The target is an anti-sigma factor antagonist from an unclassified member of the Lentisphaerota; the chain shown may be one domain of it. Proteins of this family help switch transcription on by binding an anti-sigma factor.

Target sequence: MSFQSKNMIQVSKRLDASNVGEFKTESLSSLKNEKKGIIINFSETTFLDSAGLGALVSILKMAAQSDNKKIALASLSKQVRQIFELTKLYRLFDIFDTVEEAQAFLEK

The binder is an antibody Fv, a VH and a VL domain.

Starting binder, VH and VL: VH: EVQLVQSGAEVKKPGSSVKVSCKASGYTSTNVLINWVRQAPGQGLEWMGEIFPKWGSPFYAQKFQGRVTITADKSTSTAYMELSSLRSEDTAVYYCARAERPSSFFLGFSYWGQGTTVTVSS VL: DIQMTQSPSSLSASVGDRVTITCRISENIFLGLAWYQQKPGKAPKLLIYAASNLEDGVPSRFSGSGSGTDFTLTISSLQPEDFATYYCQHNFVPPLTFGQGTKLEIK

Residues are numbered sequentially along each chain shown, not by an antibody scheme. Structures and outcomes alike are computed predictions; no assay stands behind them.

The starting design covers a surface of mixed character. Helices supply L60, R81, F84, E85, Y90, R91 and L92, and nearby loops add K88, F93, D94, I95 and D97. So the binder meets positive charge (R81, K88, R91), negative charge (E85, D94, D97) and greasy or aromatic patches (L60, F84, Y90, L92, F93). CDR-H2 and CDR-H3 do most of the work, with help from CDR-H1 and CDR-L3.

Each trial changes the template, meaning the best design so far. Try to answer each question before reading on.

## Trial 1: VH position 52

VH F52 sits in CDR-H2, where its ring packs on target Y90. How would you describe the impact of VH F52->L on binding?

Strongly negative, most likely, so the template stays as it is. The model finds no confident placement for the variant, which leaves no new contacts to read. A likely reason is the lost ring: leucine is greasy too, but it cannot offer Y90 an aromatic partner.

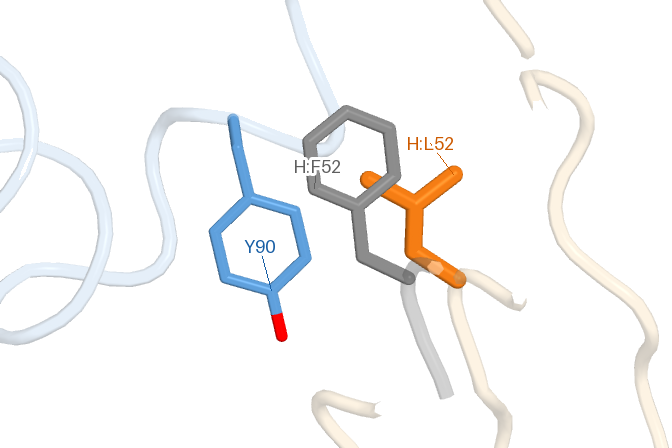
VH F52->L beside target Y90, with the old side chain in gray, the new one in orange and the target in blue. Throughout, dashed lines are the polar contacts of just the one model drawn; the text goes by what most predictions agree on, which may be fewer bonds.

## Trial 2: VH position 33

VH L33, in CDR-H1, packs on target Y90 and R91. Characterise the binding outcome of VH L33->F.

Impaired binding, by prediction, and the template is kept. Again the variant has no pose firm enough to give contacts. Phenylalanine is bulkier than leucine, so crowding against Y90 and R91 is a reasonable inference, though not one the model shows directly.

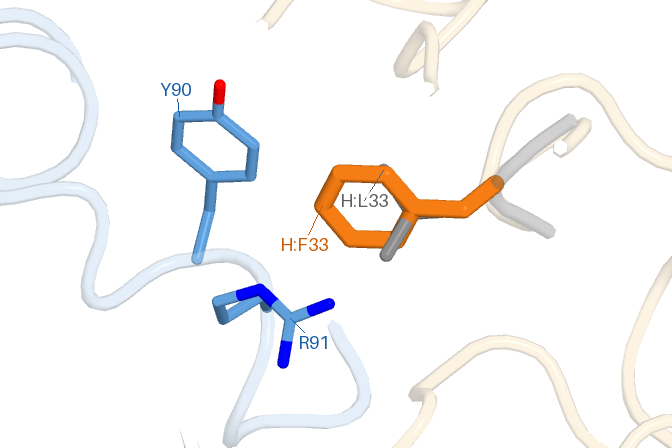
VH L33->F beside target Y90 and R91.

## Trial 3: VH position 103

VH S103, in CDR-H3, packs on target F93, and its backbone hydrogen-bonds to D94. Would VH S103->G, which removes the side chain, be considered an affinity-maturing change?

No, predicted affinity stays flat, and the template does not change. G103 keeps the backbone bond to D94 but no longer packs on F93. Elsewhere VH R101 now packs on K70 and VL F30 on K61. The surviving backbone bond may be why so little is lost.

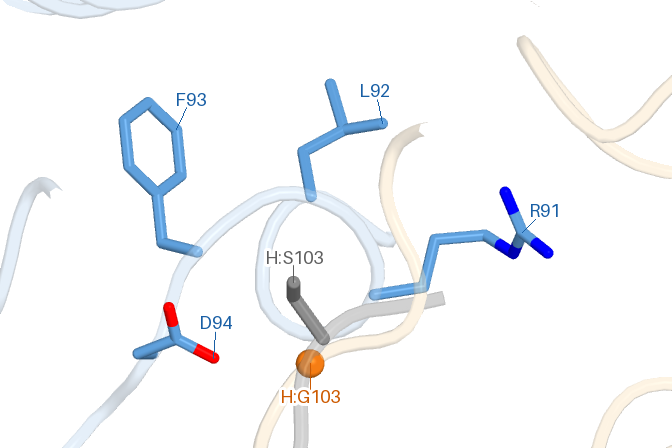
VH S103->G near target R91, L92, F93 and D94.

## Trial 4: VH positions 52 and 54, VL position 94

Three replacements arrive together. VH F52->I acts on the ring that packs on target Y90. VH K54->Y, also in CDR-H2, acts on a lysine in a salt bridge with D97. VL P94->E, in CDR-L3, acts on a proline that packs on R91. How would you describe their joint impact on binding?

Negative, most likely, and by a wide margin; the template stands. No reliable pose emerges, so the new contacts are unknown. The set removes a ring facing Y90 and a positive charge facing D97, and either loss could hurt, but the trial cannot say which replacement matters most.

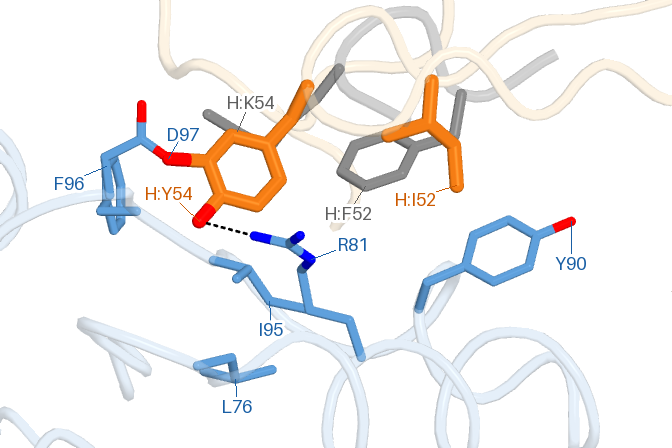
VH F52->I and VH K54->Y near target Y90, I95 and D97.

## Trial 5: VL position 96

VL L96, in CDR-L3, only grazes target R91. Characterise the binding outcome of VL L96->G.

Unchanged binding, according to the prediction, and the template remains. G96 makes no lasting contact with the target. That fits a position at the margin of the interface: a side chain that contributes little can be removed at little cost.

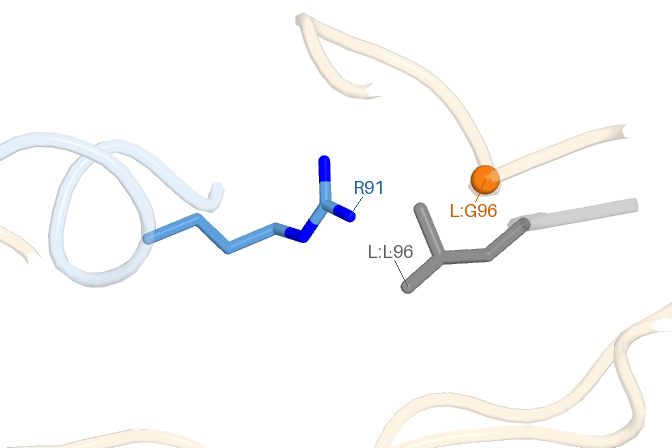
VL L96->G near target R91.

## Trial 6: VH position 102

VH P102, in CDR-H3, packs on target D94. Would VH P102->D be considered an affinity-maturing change?

No, it is predicted to erode affinity severely, and the template holds. The variant has no trustworthy pose. The likely problem is charge: aspartate places a negative group where the template sits against D94, which is negative as well, and like charges repel.

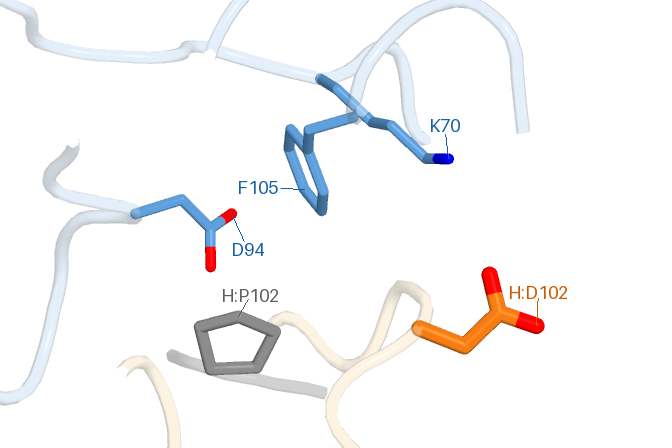
VH P102->D, laid onto the template's pose, near target K70, D94 and F105.

## Trial 7: VH position 55

VH W55, in CDR-H2, has the widest reach in the starting design, packing on target L76, R81, F84, E85, Y90 and I95. How would you describe the impact of VH W55->Q on binding?

Negligible, most likely, so the template is retained. Q55 has no steady contact with the target, and the whole binder is modelled in a different pose. The contacts do not explain why so much packing can go at no predicted cost. Because the pose moves, the trial says little about what W55 is worth in its original place.

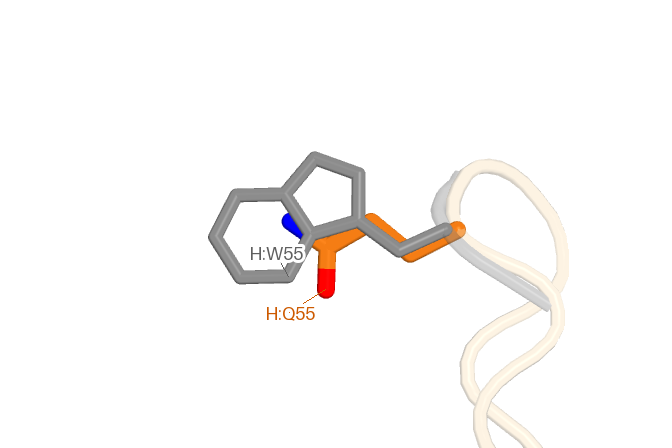
VH W55->Q, with the old binder laid onto the new pose and no target residue close enough to be drawn.

## Trial 8: VL position 92

VL F92, in CDR-L3, hydrogen-bonds to target R91 through its backbone. Characterise the binding outcome of VL F92->W.

Improved binding, by prediction, and the variant becomes the new template. W92 packs on K61, and VL F30 now packs there too, while the backbone bond to R91 is no longer seen. Tryptophan's larger aromatic surface probably gives this edge of the site more to pack against.

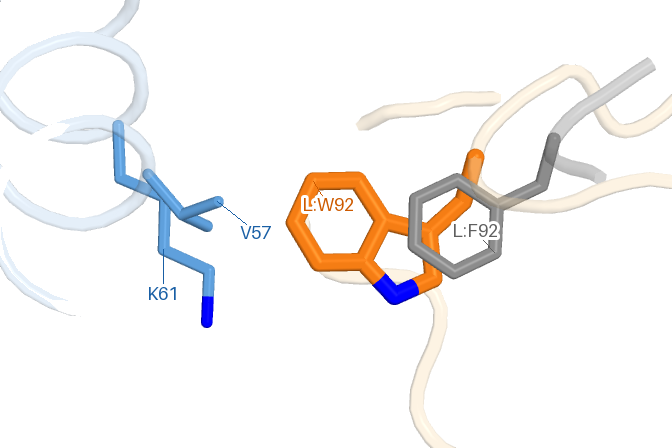
VL F92->W near target V57 and K61.

## Trial 9: VH position 33

VH L33 still lies in CDR-H1 against target Y90 and R91. Would VH L33->W, with a much larger side chain, be considered an affinity-maturing change?

No, it erodes predicted affinity by a large margin, and the template is unchanged. No dependable pose is found. Size is again the likely reason: phenylalanine is also predicted to do worse than leucine here, and tryptophan is larger still.

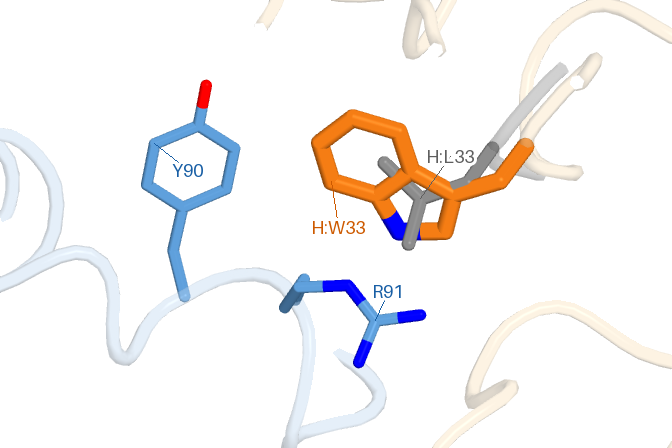
VH L33->W beside target Y90 and R91.

## Trial 10: VH position 103

In the current template, VH S103 does more than it did at the start. Its side chain hydrogen-bonds to the backbone of target L92 and packs on F93 and D94, and its own backbone bonds to D94. How would you describe the impact of VH S103->N on binding?

Negative, most likely, and the template stays. N103 makes only slight contact with L60, L92 and D94, both hydrogen bonds are gone, and VL F30 no longer packs on K61. Asparagine is larger than serine, and the likely inference is that it does not fit this tight spot.

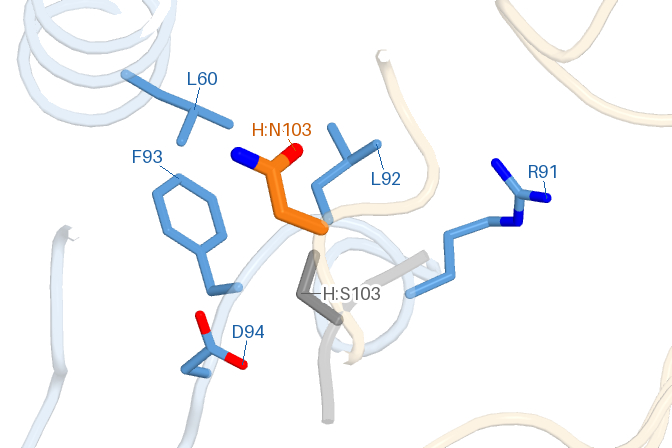
VH S103->N near target L60, L92, F93 and D94.

## Trial 11: VL position 30

VL F30, in CDR-L1, packs on target K61 and Q65. Characterise the binding outcome of VL F30->Y, which keeps the ring and adds a hydroxyl.

Impaired binding, the model predicts, and the template is kept. Y30 touches K61 only lightly. VH S103 stops packing on F93 and VH F106 on A64, although VH E50 now packs on R91. The added polar group may suit this packed position poorly.

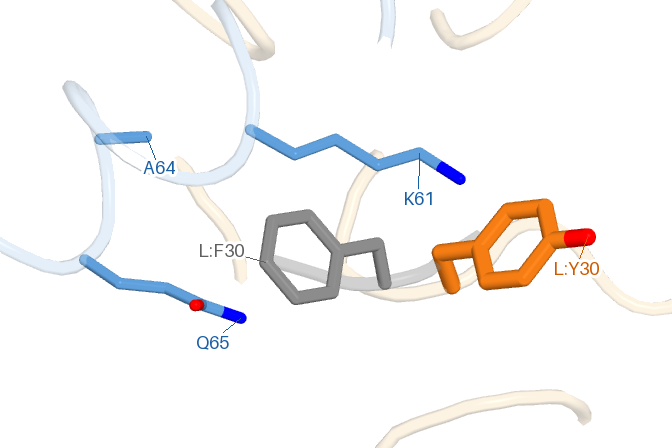
VL F30->Y near target K61, A64 and Q65.

## Trial 12: VH positions 52, 103 and 105

Three VH replacements come together. F52->Y changes the ring on target Y90. S103->G removes a side chain that bonds to the backbone of L92 and packs on F93 and D94. F105->T, in CDR-H3, replaces a ring packed on L60 and L92. Would this set be considered affinity-maturing?

Yes, it is predicted to mature affinity, and the variant is the new template. Y52 still packs on Y90, G103 keeps its backbone bond to D94, and T105 just brushes L92. These contacts show no gain that explains the result, and no single replacement can claim it.

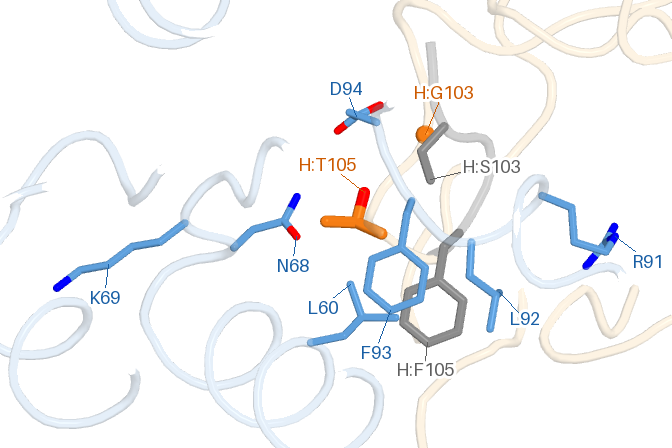
VH S103->G and VH F105->T near target L60, N68, L92, F93 and D94.

## Trial 13: VH positions 33 and 52, VL position 30

Another three arrive at once. VH L33->F acts on a leucine packed on target R91, VH Y52->I on the ring packed on Y90, and VL F30->A on the ring packed on K61 and Q65. How would you describe their joint impact on binding?

Strongly negative, most likely; the template stands. F33 has no steady contact, I52 still packs on Y90, and A30 still packs on K61 but not Q65. VH S57 also loses its hydrogen bond to E85 and its packing on Y90. Two aromatic rings are gone, which may contribute, but the blame cannot be divided.

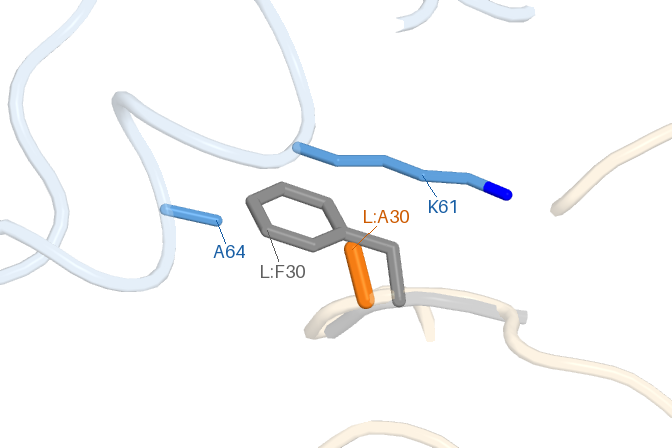
VL F30->A near target K61 and A64, with the old binder laid onto the new pose.

## Trial 14: VL position 91

VL N91, in CDR-L3, makes only slight contact with target R91. Characterise the binding outcome of VL N91->D, which adds a negative charge.

Impaired binding, by prediction, and the template is unchanged. D91 touches R91 as lightly as before. The contacts do not explain the drop; a negative charge near an arginine might even have been expected to help.

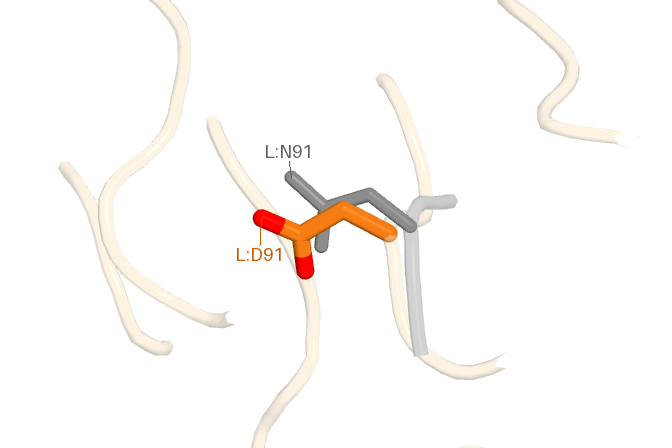
VL N91->D, with no target residue close enough to be drawn.

## Trial 15: VH position 54

VH K54, in CDR-H2, forms a salt bridge with target D97. Would VH K54->P be considered an affinity-maturing change?

No, it erodes predicted affinity heavily, and the template is retained. P54 has no steady contact, and VH S57 loses its hydrogen bond to E85, while VH F106 gains packing on L60. The simplest inference is charge: proline cannot replace lysine's attraction to D97.

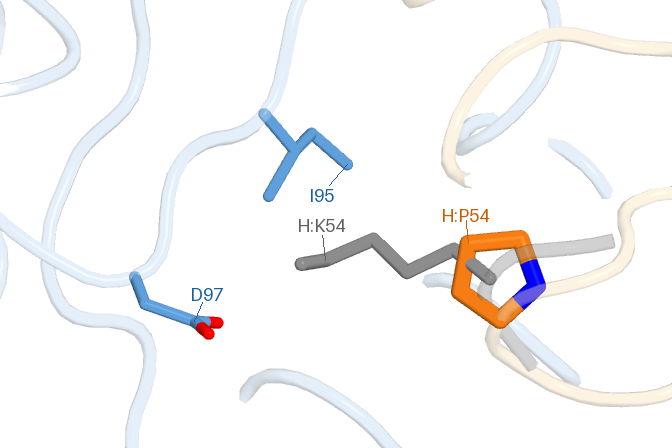
VH K54->P near target I95 and D97.

## Trial 16: VH positions 31, 55 and 57

Three VH replacements again. N31->I, in CDR-H1, acts on a side chain bonded to the backbone of target I95. W55->D acts on the broad packing over L76, R81, F84, E85, Y90 and I95. S57->A, in CDR-H2, acts on a serine that bonds to E85 and packs on Y90. How would you describe their joint impact on binding?

Negative, most likely, and severely so; the template holds. The variant has no confident placement. Together the replacements remove two polar partners and a large aromatic surface, a plausible cause, but nothing here separates one from another.

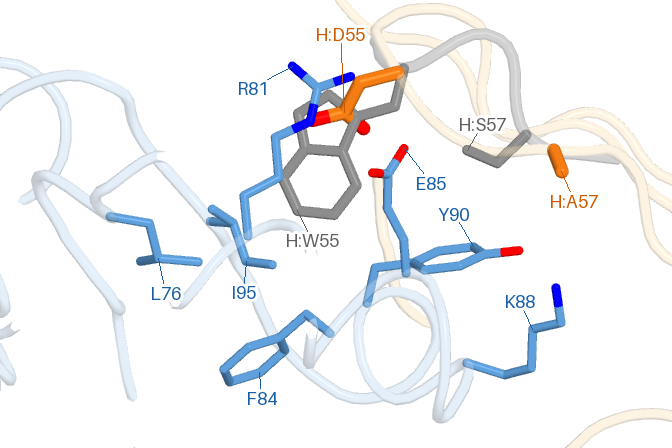
VH W55->D and VH S57->A, laid onto the template's pose, near target R81, F84, E85, Y90 and I95.

## Trial 17: VH position 102

VH P102, in CDR-H3, packs on target D94. Characterise the binding outcome of VH P102->N.

Improved binding, the model predicts, and the variant becomes the new template. N102 gives up the packing on D94, and its backbone hydrogen-bonds to N68. Asparagine is close to aspartate in size but uncharged, so it avoids the repulsion suspected for P102->D.

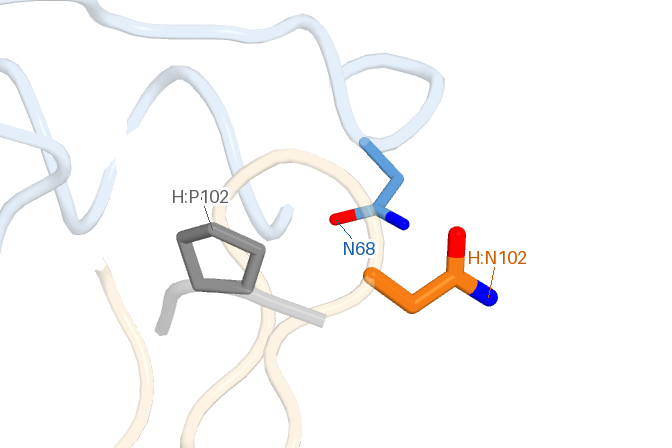
VH P102->N near target N68, with the old binder laid onto the new pose.

## Trial 18: VL position 94

VL P94, in CDR-L3, packs on target R91. Would VL P94->L be considered an affinity-maturing change?

Yes, it is predicted to mature affinity, and the variant replaces the template. L94 packs on both K88 and R91. VH N31 gains packing on D94, while VL W92 loses its packing on V57. Leucine's longer nonpolar side chain probably accounts for the added reach to K88.

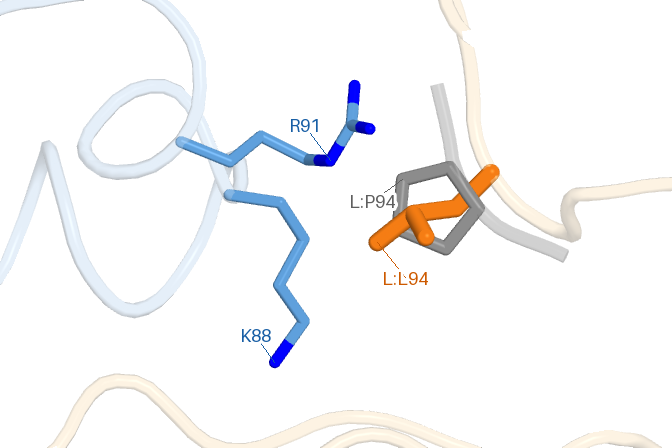
VL P94->L near target K88 and R91.

## The best design

The last template is the best design overall, predicted to bind far better than the start. It carries F52->Y, P102->N, S103->G and F105->T in VH, and F92->W and P94->L in VL.

Final binder, VH and VL: VH: EVQLVQSGAEVKKPGSSVKVSCKASGYTSTNVLINWVRQAPGQGLEWMGEIYPKWGSPFYAQKFQGRVTITADKSTSTAYMELSSLRSEDTAVYYCARAERNGSTFLGFSYWGQGTTVTVSS VL: DIQMTQSPSSLSASVGDRVTITCRISENIFLGLAWYQQKPGKAPKLLIYAASNLEDGVPSRFSGSGSGTDFTLTISSLQPEDFATYYCQHNWVLPLTFGQGTKLEIK

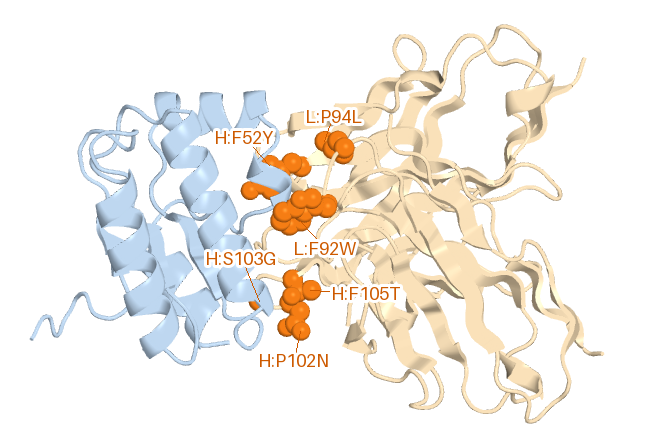
The whole modelled complex, target in pale blue and binder in pale orange, with the side chains that differ from the start as orange spheres.

## What this target wants from a binder

The predictions favor an aromatic ring at VH 52, facing target Y90. Tyrosine is in the best design, leucine alone does far worse, and isoleucine appears only in losing groups. At VH 33 they favor leucine over the bulkier phenylalanine and tryptophan.

At VH 54 they favor a positive charge to meet D97. Proline fails badly there, and tyrosine fails in a group.

In CDR-H3, position 102 should avoid a negative charge near D94; neutral asparagine does well. Position 103 should stay small: glycine is tolerated, asparagine is not. Threonine at 105 is acceptable within a winning group, but its own share is unknown.

In VL, the predictions favor phenylalanine at 30 over tyrosine, tryptophan at 92 to pack near K61, and leucine at 94 to cover K88 and R91. Asparagine at 91 is better left alone, for reasons the contacts do not show. Position 96 appears free to vary.

Some doubt remains. VH W55 packs widely in the final model, yet glutamine costs nothing predicted once the pose shifts. VH N31 and S57 keep useful-looking polar contacts with I95 and E85, but they are replaced only as part of a group.

In short, the predictions favor rings near Y90 and K61, positive charge near D97, and small or neutral side chains where CDR-H3 meets D94.